The target was a DUF1937 family protein from Azospirillum.

Target sequence: MSFWYLATPYSLYAGGIDAAFRAACEQAAILLRSGIAVLSPIAHSHPISIHGGIDPLSHAIWLKADAPFMAAANGLIVCKLPGWTESYGVAEEIKAFEAMGKRVHYMQPGVVPAALLPDPEVLTATTCPLEMLG

Starting minibinder sequence: PDYEGMDPVDFAIAMVKDYGLDLDNKEFLEMMIFIAELYEEAGEDDIDDEEIIEETLKEFGLN

Co-folded model of the target and the binder:
């Protein structure tokens, strides 16, 4: 079992880092509902920084926190939220994953990449009416 | 060739190419972190690219 690493913009996102956090969560949820195992580093790190009192601008701390997940991930999914081309974090993730020889997939917000979907039977075999009645 | 102004990930990539480093993914990420830590240690002080390269090669160096 493995997972994909989800890249979305953060520090320069329009509306601020809380909006960036919500957008990351929304995109991660869309992927998860479609059966794609994904980890959003922003969904992980943002609440820790806010509630744990860690400087969200400490590059080395967050790089250290993210590195084990980057090493374990199958590859990268880049969600093209507004400002993604100007995001330092997204650019860093793309460069690192390409340097590791891992695949980088791109998606429009809200649009699940079909090539990443698990077996369609998993998604469409939600319930067997007989099993629900048992 | 010109390491000046590179962020830690670009610096790490350039070093792999320039020095022929044979790193697995974990080692590459560790080197990237090491360079980022050197940058943070320097803060606003200028840190010499040659010093970063020398320290990084000592830690992750050629065979």
């Amino acid at each position: 079992m493995s997972f994909w690493y989800l890249a979305t913009p953060y520090s320069l996102y329009a509306g601020g880092i809380d909006a960036a956090f919500r957008a990351a969560c929304e995109q991660a949820a869309i992927l998860l509902r479609s059966g794609i195992a994904v980890l959003s580093p922003i969904a992980h790190s943002h609440p820790i920084s806010i509630h744990g009192g860690i400087d969200p601008l400490s590059h080395a701390i967050w790089l250290k926190a993210d590195a084990p997940f980057m090493a374990a991930a199958n590859g990268l999914i880049v969600c093209k939220l507004p400002g993604w081309t100007e995001s330092y974090g997204v650019a860093e993730e793309i460069k690192a994953f390409e340097a590791m020889g891992k695949r980088v997939h791109y998606m429009q917000p809200g649009v699940v990449p079909a090539a990443l979907l698990p077996d369609p039977e998993v998604l469409t075999a939600t319930t067997c009416p007989l099993e629900m009645l048992g | 060739p010109d390491y000046e102004g590179m962020d830690p990930v670009d610096f790490a990539i350039a070093m792999v190419k320039d020095y022929g480093l044979d790193l697995d993914n974990k080692e590459f990420l560790e080197m990237m972190i090491f360079i980022a830590e050197l940058y943070e240690e320097a803060g606003e002080d200028d840190i010499d690219d040659e010093e970063i390269i020398e320290e990084t090669l000592k830690e992750f160096g050629l065979n």

All structures and outcomes were computed rather than measured, with each effect judged by comparing predicted interfaces.

## Design 1: F28I

The mutation F28I, in the binder's second helix, came out behind the starting design in the prediction. Phe28 had rested against the target's Ala99, whereas the isoleucine could not be placed reliably, so there were no new contacts to interpret. A shorter, branched side chain may have been a poor substitute for the broad ring. Phe28 stayed.

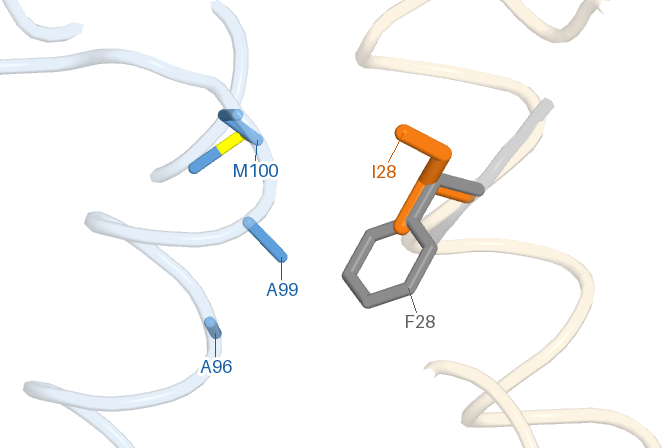
F28I beside target Ala96, Ala99 and Met100, with the old side chain in gray, the new one in orange and the target's residues in blue. These views use one predicted model apiece and draw its polar contacts as dashes; only those that persist from model to model count as bonds in the text.

## Design 2: M32V

One turn along the same helix, M32V finished about level with the starting design and was not kept. Met32 had lain against the target's Leu63, which the shorter valine only grazed. Close packing at this spot apparently contributed little.

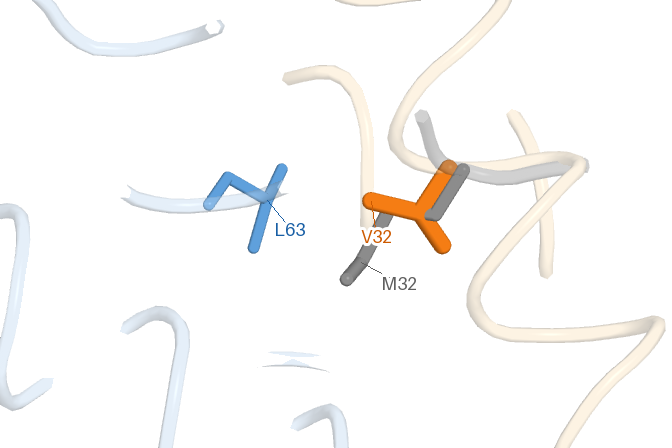
M32V with the target's Leu63.

## Design 3: D7S

D7S, in the loop before the binder's first helix, came out ahead in the prediction and became the running best. Asp7 had formed a salt bridge with the target's Lys95; serine gave that up and settled against the target's Tyr88. Exposed salt bridges often yield little because water competes for both charges, and the binder's Asp10 already paired with the same lysine. A small neutral residue may simply have fitted this edge better.

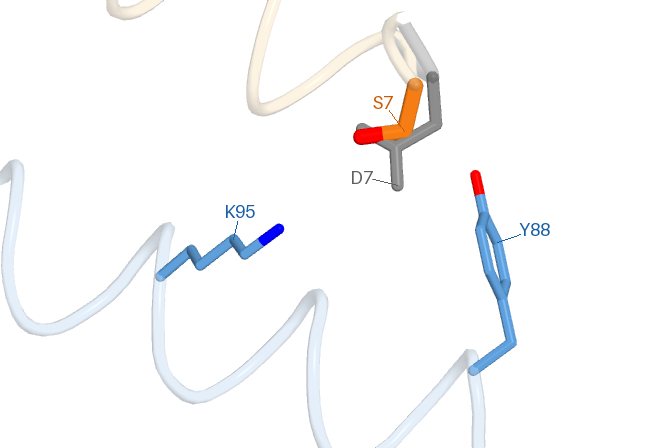
D7S with target residues Tyr88 and Lys95.

## Design 4: P1S and V16R

Together, P1S at the binder's N-terminus and V16R in its first helix put the design ahead of the running best, and both were carried forward. Neither proline nor serine at position 1 held a lasting contact with the target. Val16 had none either, but the much longer arginine reached the backbone of target Ala99 and donated a hydrogen bond.

Elsewhere, binder Ser7 gained a hydrogen bond to target Glu92, and binder Asn25 gained one to the backbone of target Met100. The binder's Asp10 also came close to the like charge of Glu92. Arginine seemed the likelier source of the gain, although this design could not separate the two mutations.

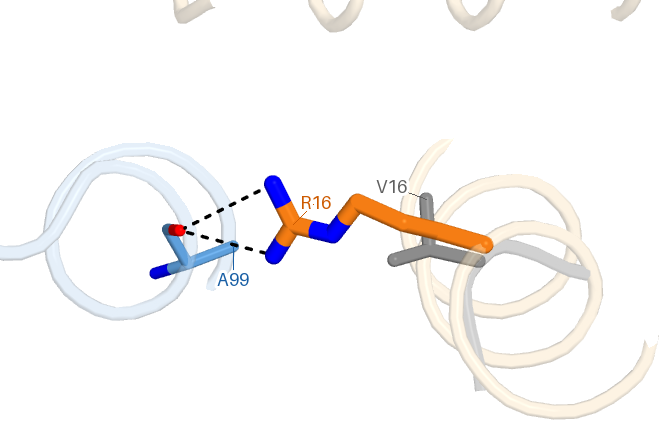
V16R and the target's Ala99.

## Design 5: N25D

The prediction placed N25D, in the second helix, behind the running best. Aspartate still leaned on the target's Met100 and added a salt bridge to its Lys102, but the hydrogen bond from Asn25 to the Met100 backbone was gone. An amide can donate to a backbone carbonyl and a carboxylate cannot, which probably made this a poor exchange, even with binder Asp10 no longer close to target Glu92.

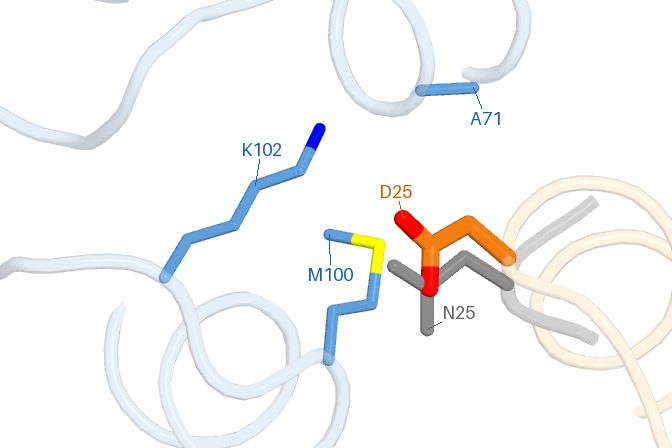
N25D among target residues Ala71, Met100 and Lys102.

## Design 6: D10N and I33L

Combining D10N in the first helix with I33L in the second left the design far behind in the prediction. Asn10 remained against the target's Lys95 but lacked the charge for the salt bridge that Asp10 had made. Leu33 touched target Leu63 and Lys64, just as isoleucine had. The lost ion pair was the visible change, yet leucine's different shape could also have mattered, and neither mutation could be blamed alone. Both were dropped.

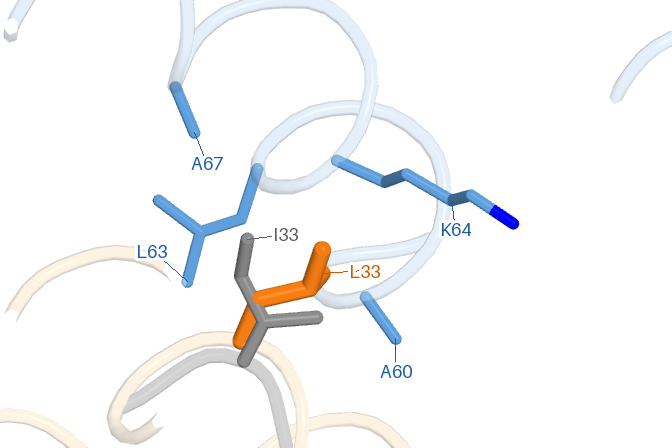
I33L with target Ala60, Leu63, Lys64 and Ala67.

## Design 7: S7Y

With S7Y, the design came out roughly even with the running best, so serine stayed. Tyrosine traded the loop's hydrogen bond to target Glu92 for packing against target Tyr88, and binder Asp10 no longer sat near the like charge of Glu92. These changes may have offset one another. Evidently the position could take a large neutral ring.

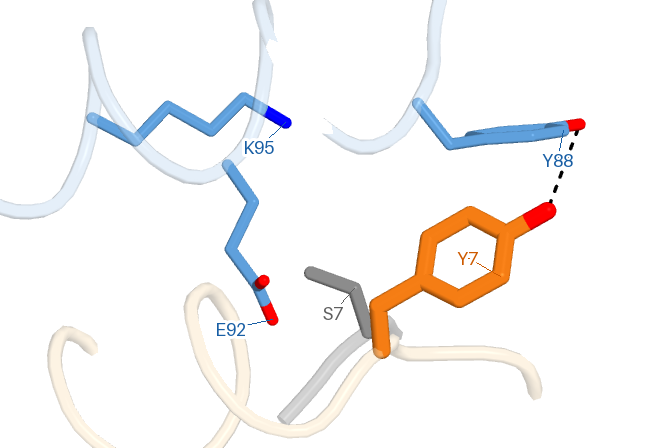
S7Y alongside the target's Tyr88, Glu92 and Lys95.

## Design 8: R16F and L29F

R16F and L29F, one in each of the first two helices, fell far behind the running best. Arg16 had hydrogen-bonded to the backbone of target Ala99, and Leu29 had nestled in a hydrophobic patch formed by target Ala67, Met70, Ala71 and Met100. The prediction gave no trustworthy placement for either phenylalanine. A ring could not have replaced arginine's hydrogen bond and might have crowded the leucine's site, but the share of each remained unknown.

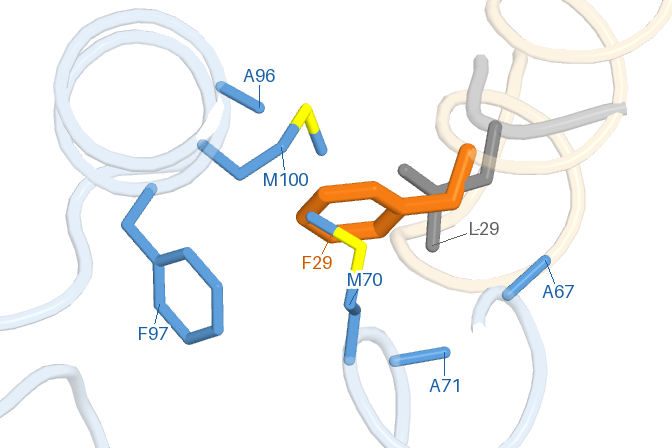
L29F with target residues including Ala67, Met70, Ala71 and Met100.

## Design 9: S7R

Back in the loop, S7R came out far behind in the prediction. Arginine lost serine's hydrogen bond to target Glu92 and lay against target Tyr88. Tyrosine had made the same trade without penalty, so these contacts did not explain the drop. One possibility was that a positive charge sat badly near the target's Lys95.

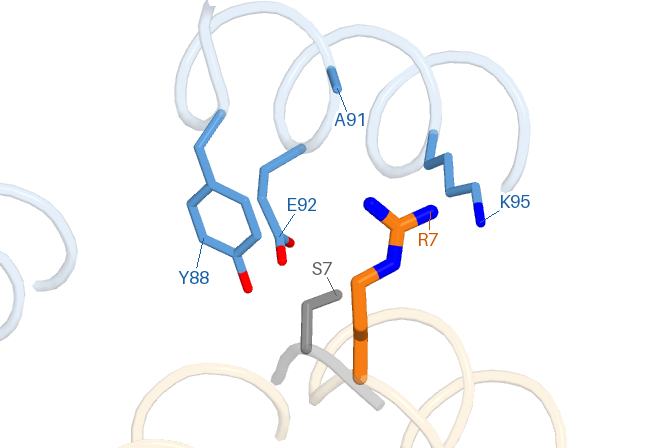
S7R near target Tyr88, Ala91, Glu92 and Lys95.

## Design 10: D46N

D46N moved the prediction neither ahead nor behind to any real degree and was not adopted. This binder loop position had no persistent contact with the target as either aspartate or asparagine, so removing its charge presumably left the interface undisturbed.

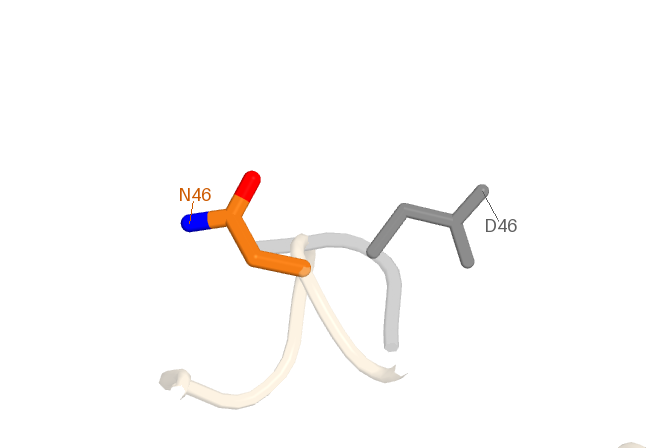
D46N, with no target residue near enough to draw.

## Design 11: R16E

Reversing a charge in the first helix with R16E set the design behind the running best. Glutamate could not donate arginine's hydrogen bond to the backbone of target Ala99 and found no other stable partner. Binder Asp10 was no longer close to target Glu92, but any relief was insufficient. This single mutation supported the idea that Arg16 was useful in itself, although the new negative charge may have added to the cost.

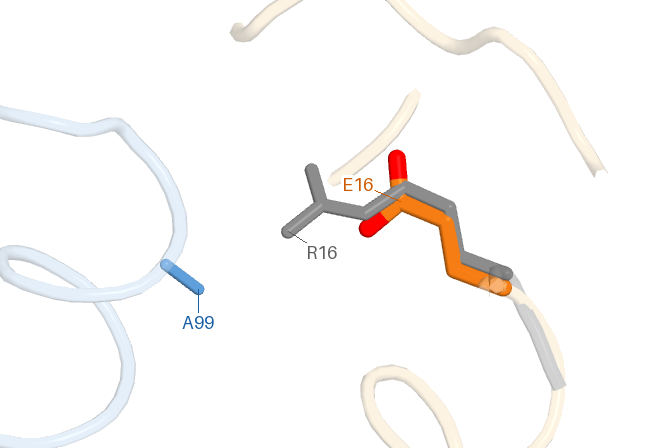
R16E shown with target Ala99.

## Design 12: D10K

D10K, also in the first helix, ended up behind in the prediction. Lysine kept some packing against the target's Lys95 and removed the acid near its Glu92, but the salt bridge gave way to two neighbouring positive side chains. Binder Met32 also lost touch with target Leu63. The attraction to Lys95 seemed to be worth more than any repulsion from Glu92.

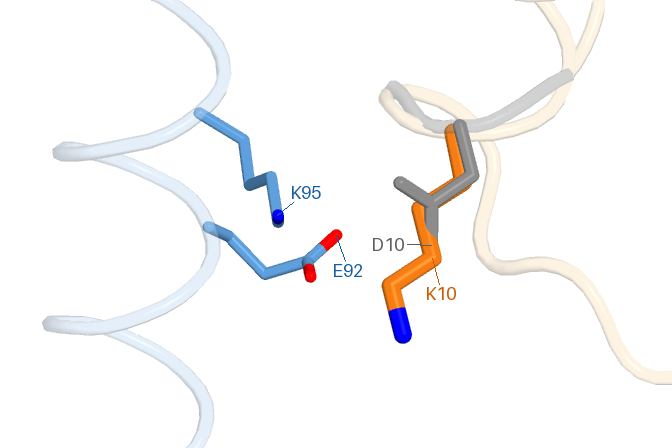
D10K with the target's Glu92 and Lys95.

## Design 13: L29M

The design carrying L29M, in the second helix, came out behind the running best. Methionine met the same target residues as leucine, namely Ala67, Met70, Ala71 and Met100, so no missing partner accounted for the result. Leucine's branched end may have filled the patch more snugly, and a flexible methionine generally costs more to hold in one conformation.

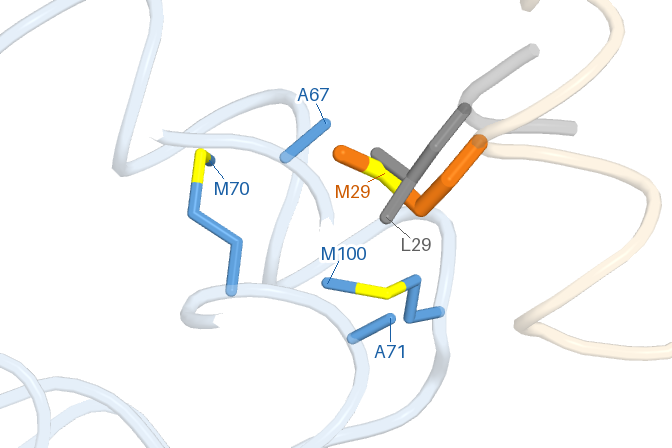
L29M amid target Ala67, Met70, Ala71 and Met100.

## Design 14: I33V

Trimming a second-helix side chain with I33V brought the design out ahead in the prediction, making it the new running best. Valine preserved isoleucine's contacts with target Leu63 and Lys64, while binder Ala36, one turn along, now met target Ala60. Removing a single carbon probably let this stretch of helix settle closer, an example of how a smaller residue can extend an interface through its neighbours.

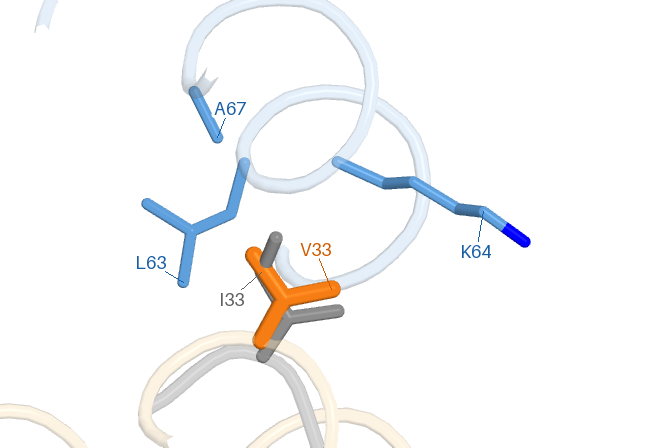
I33V beside the target's Leu63, Lys64 and Ala67.

## Design 15: V9Y

V9Y, in the first helix, landed far behind the running best. Val9 had fitted against target Glu92, Lys95 and Ala96. Tyrosine kept Glu92 and Ala96 and reached across to target Leu63, but lost Lys95. Binder Asp10 also stopped packing against that lysine, while binder Phe28 picked up target Met100. The ring was probably too bulky for the site and shifted the binder in a way the new contacts could not repay.

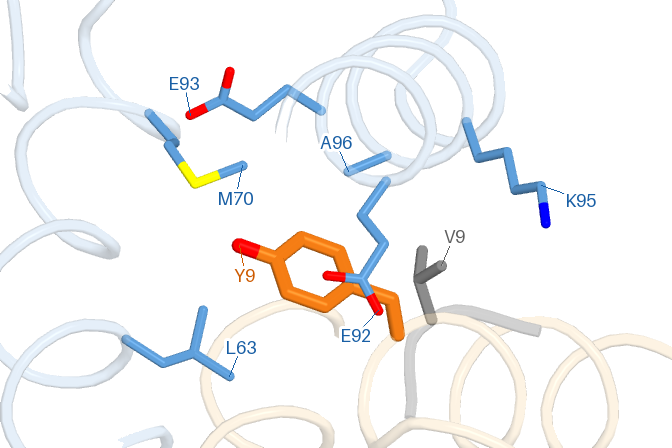
V9Y with target residues including Leu63, Glu92, Lys95 and Ala96.

## Design 16: E37T

The prediction was essentially unchanged by E37T, in the second helix, and the running best stood. Glu37 had made a salt bridge with the target's Lys64, whereas threonine merely brushed the target's Ala60. This ion pair appeared dispensable, perhaps because water could satisfy the charges about as well.

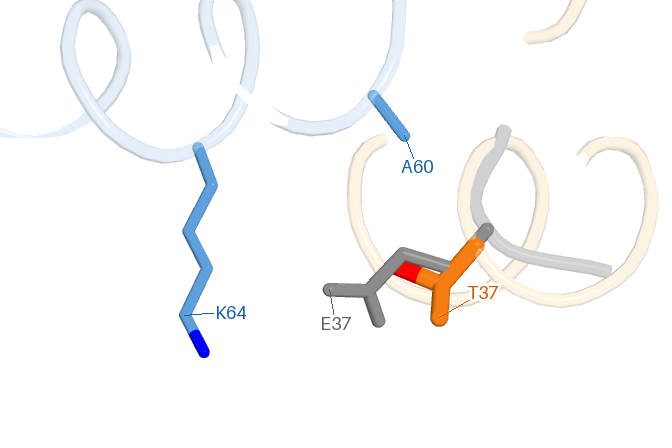
E37T with target Ala60 and Lys64.

## Design 17: D24S

D24S, in the loop leading into the second helix, came out about level and was not carried forward. Although it adjoined the binder's Asn25, neither aspartate nor serine here engaged the target consistently, which likely explained the indifference.

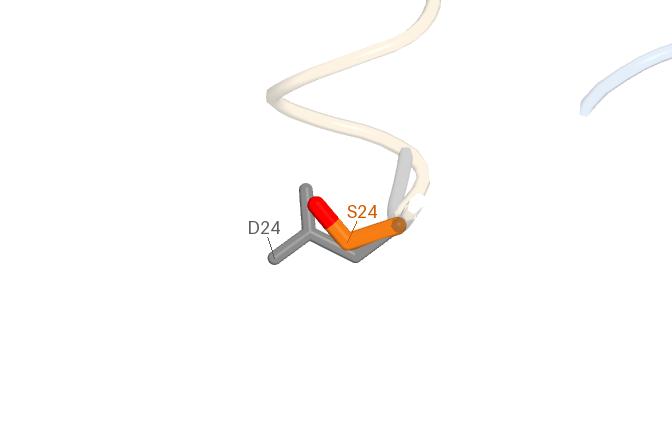
D24S, where no target residue lies close enough to be shown.

## Design 18: E55K

In the binder's third helix, E55K roughly tied with the running best and was left out. Neither side chain made a sustained contact with the target. Even a full charge reversal seemed to matter little at a position with no partner across the interface.

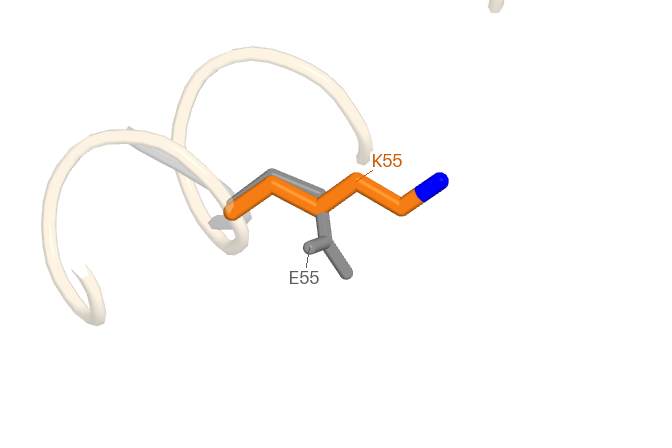
E55K, with no target residue within drawing range.

## Design 19: D10E

Lengthening the first-helix acid with D10E left the design about even in the prediction, so Asp10 remained. Glutamate reproduced the packing and salt bridge with target Lys95, as well as the proximity to target Glu92. Set beside D10K, this suggested that the negative charge mattered more than the exact length of the side chain.

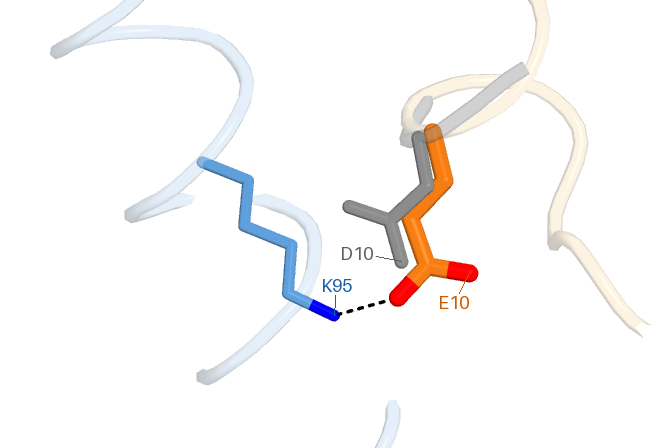
D10E and the target's Lys95.

## The overall best

Design 14 was the best overall. It carried P1S, D7S, V16R and I33V, came out far ahead of the start in the prediction, and had a confidently modelled interface.

Final sequence: SDYEGMSPVDFAIAMRKDYGLDLDNKEFLEMMVFIAELYEEAGEDDIDDEEIIEETLKEFGLN

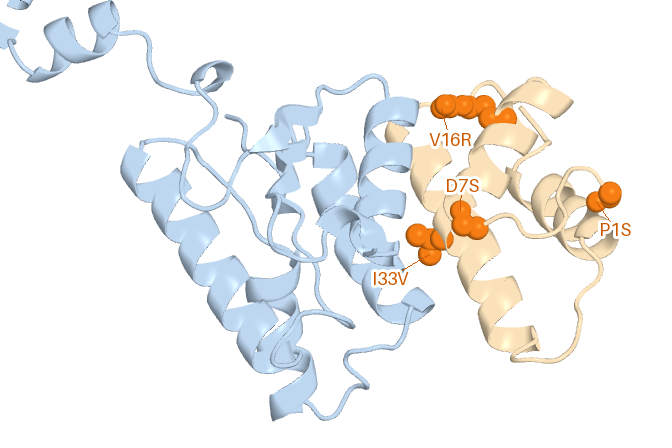
The whole final complex, with the target in pale blue, the binder in pale orange and the side chains that differ from the start as orange spheres.

## What the target wanted from a binder

The predictions favored compact hydrophobic side chains on the binder's first two helices: Leu29 in the target patch of Ala67, Met70, Ala71 and Met100, Val9 beside target Ala96, and Val33 against target Leu63 and Lys64. At binder position 28, next to target Ala99, they preferred phenylalanine to isoleucine.

Around that core, they favored hydrogen-bond donors facing the target's backbone, with binder Arg16 reaching Ala99 and binder Asn25 reaching Met100. Position 10 did best with an acid of either length paired to target Lys95, and position 7 with a neutral residue, serine or tyrosine, near target Tyr88.

The predictions argued against a bulky ring at binder position 9, methionine at 29, positive charges at 7 or 10, and acids at 16 or 25. The substitutions tried at 24, 32, 37, 46 and 55 made little difference. Salt bridges were not favored for their own sake: the one from position 10 seemed worth keeping, while elsewhere close fit and backbone hydrogen bonds appeared to count for more.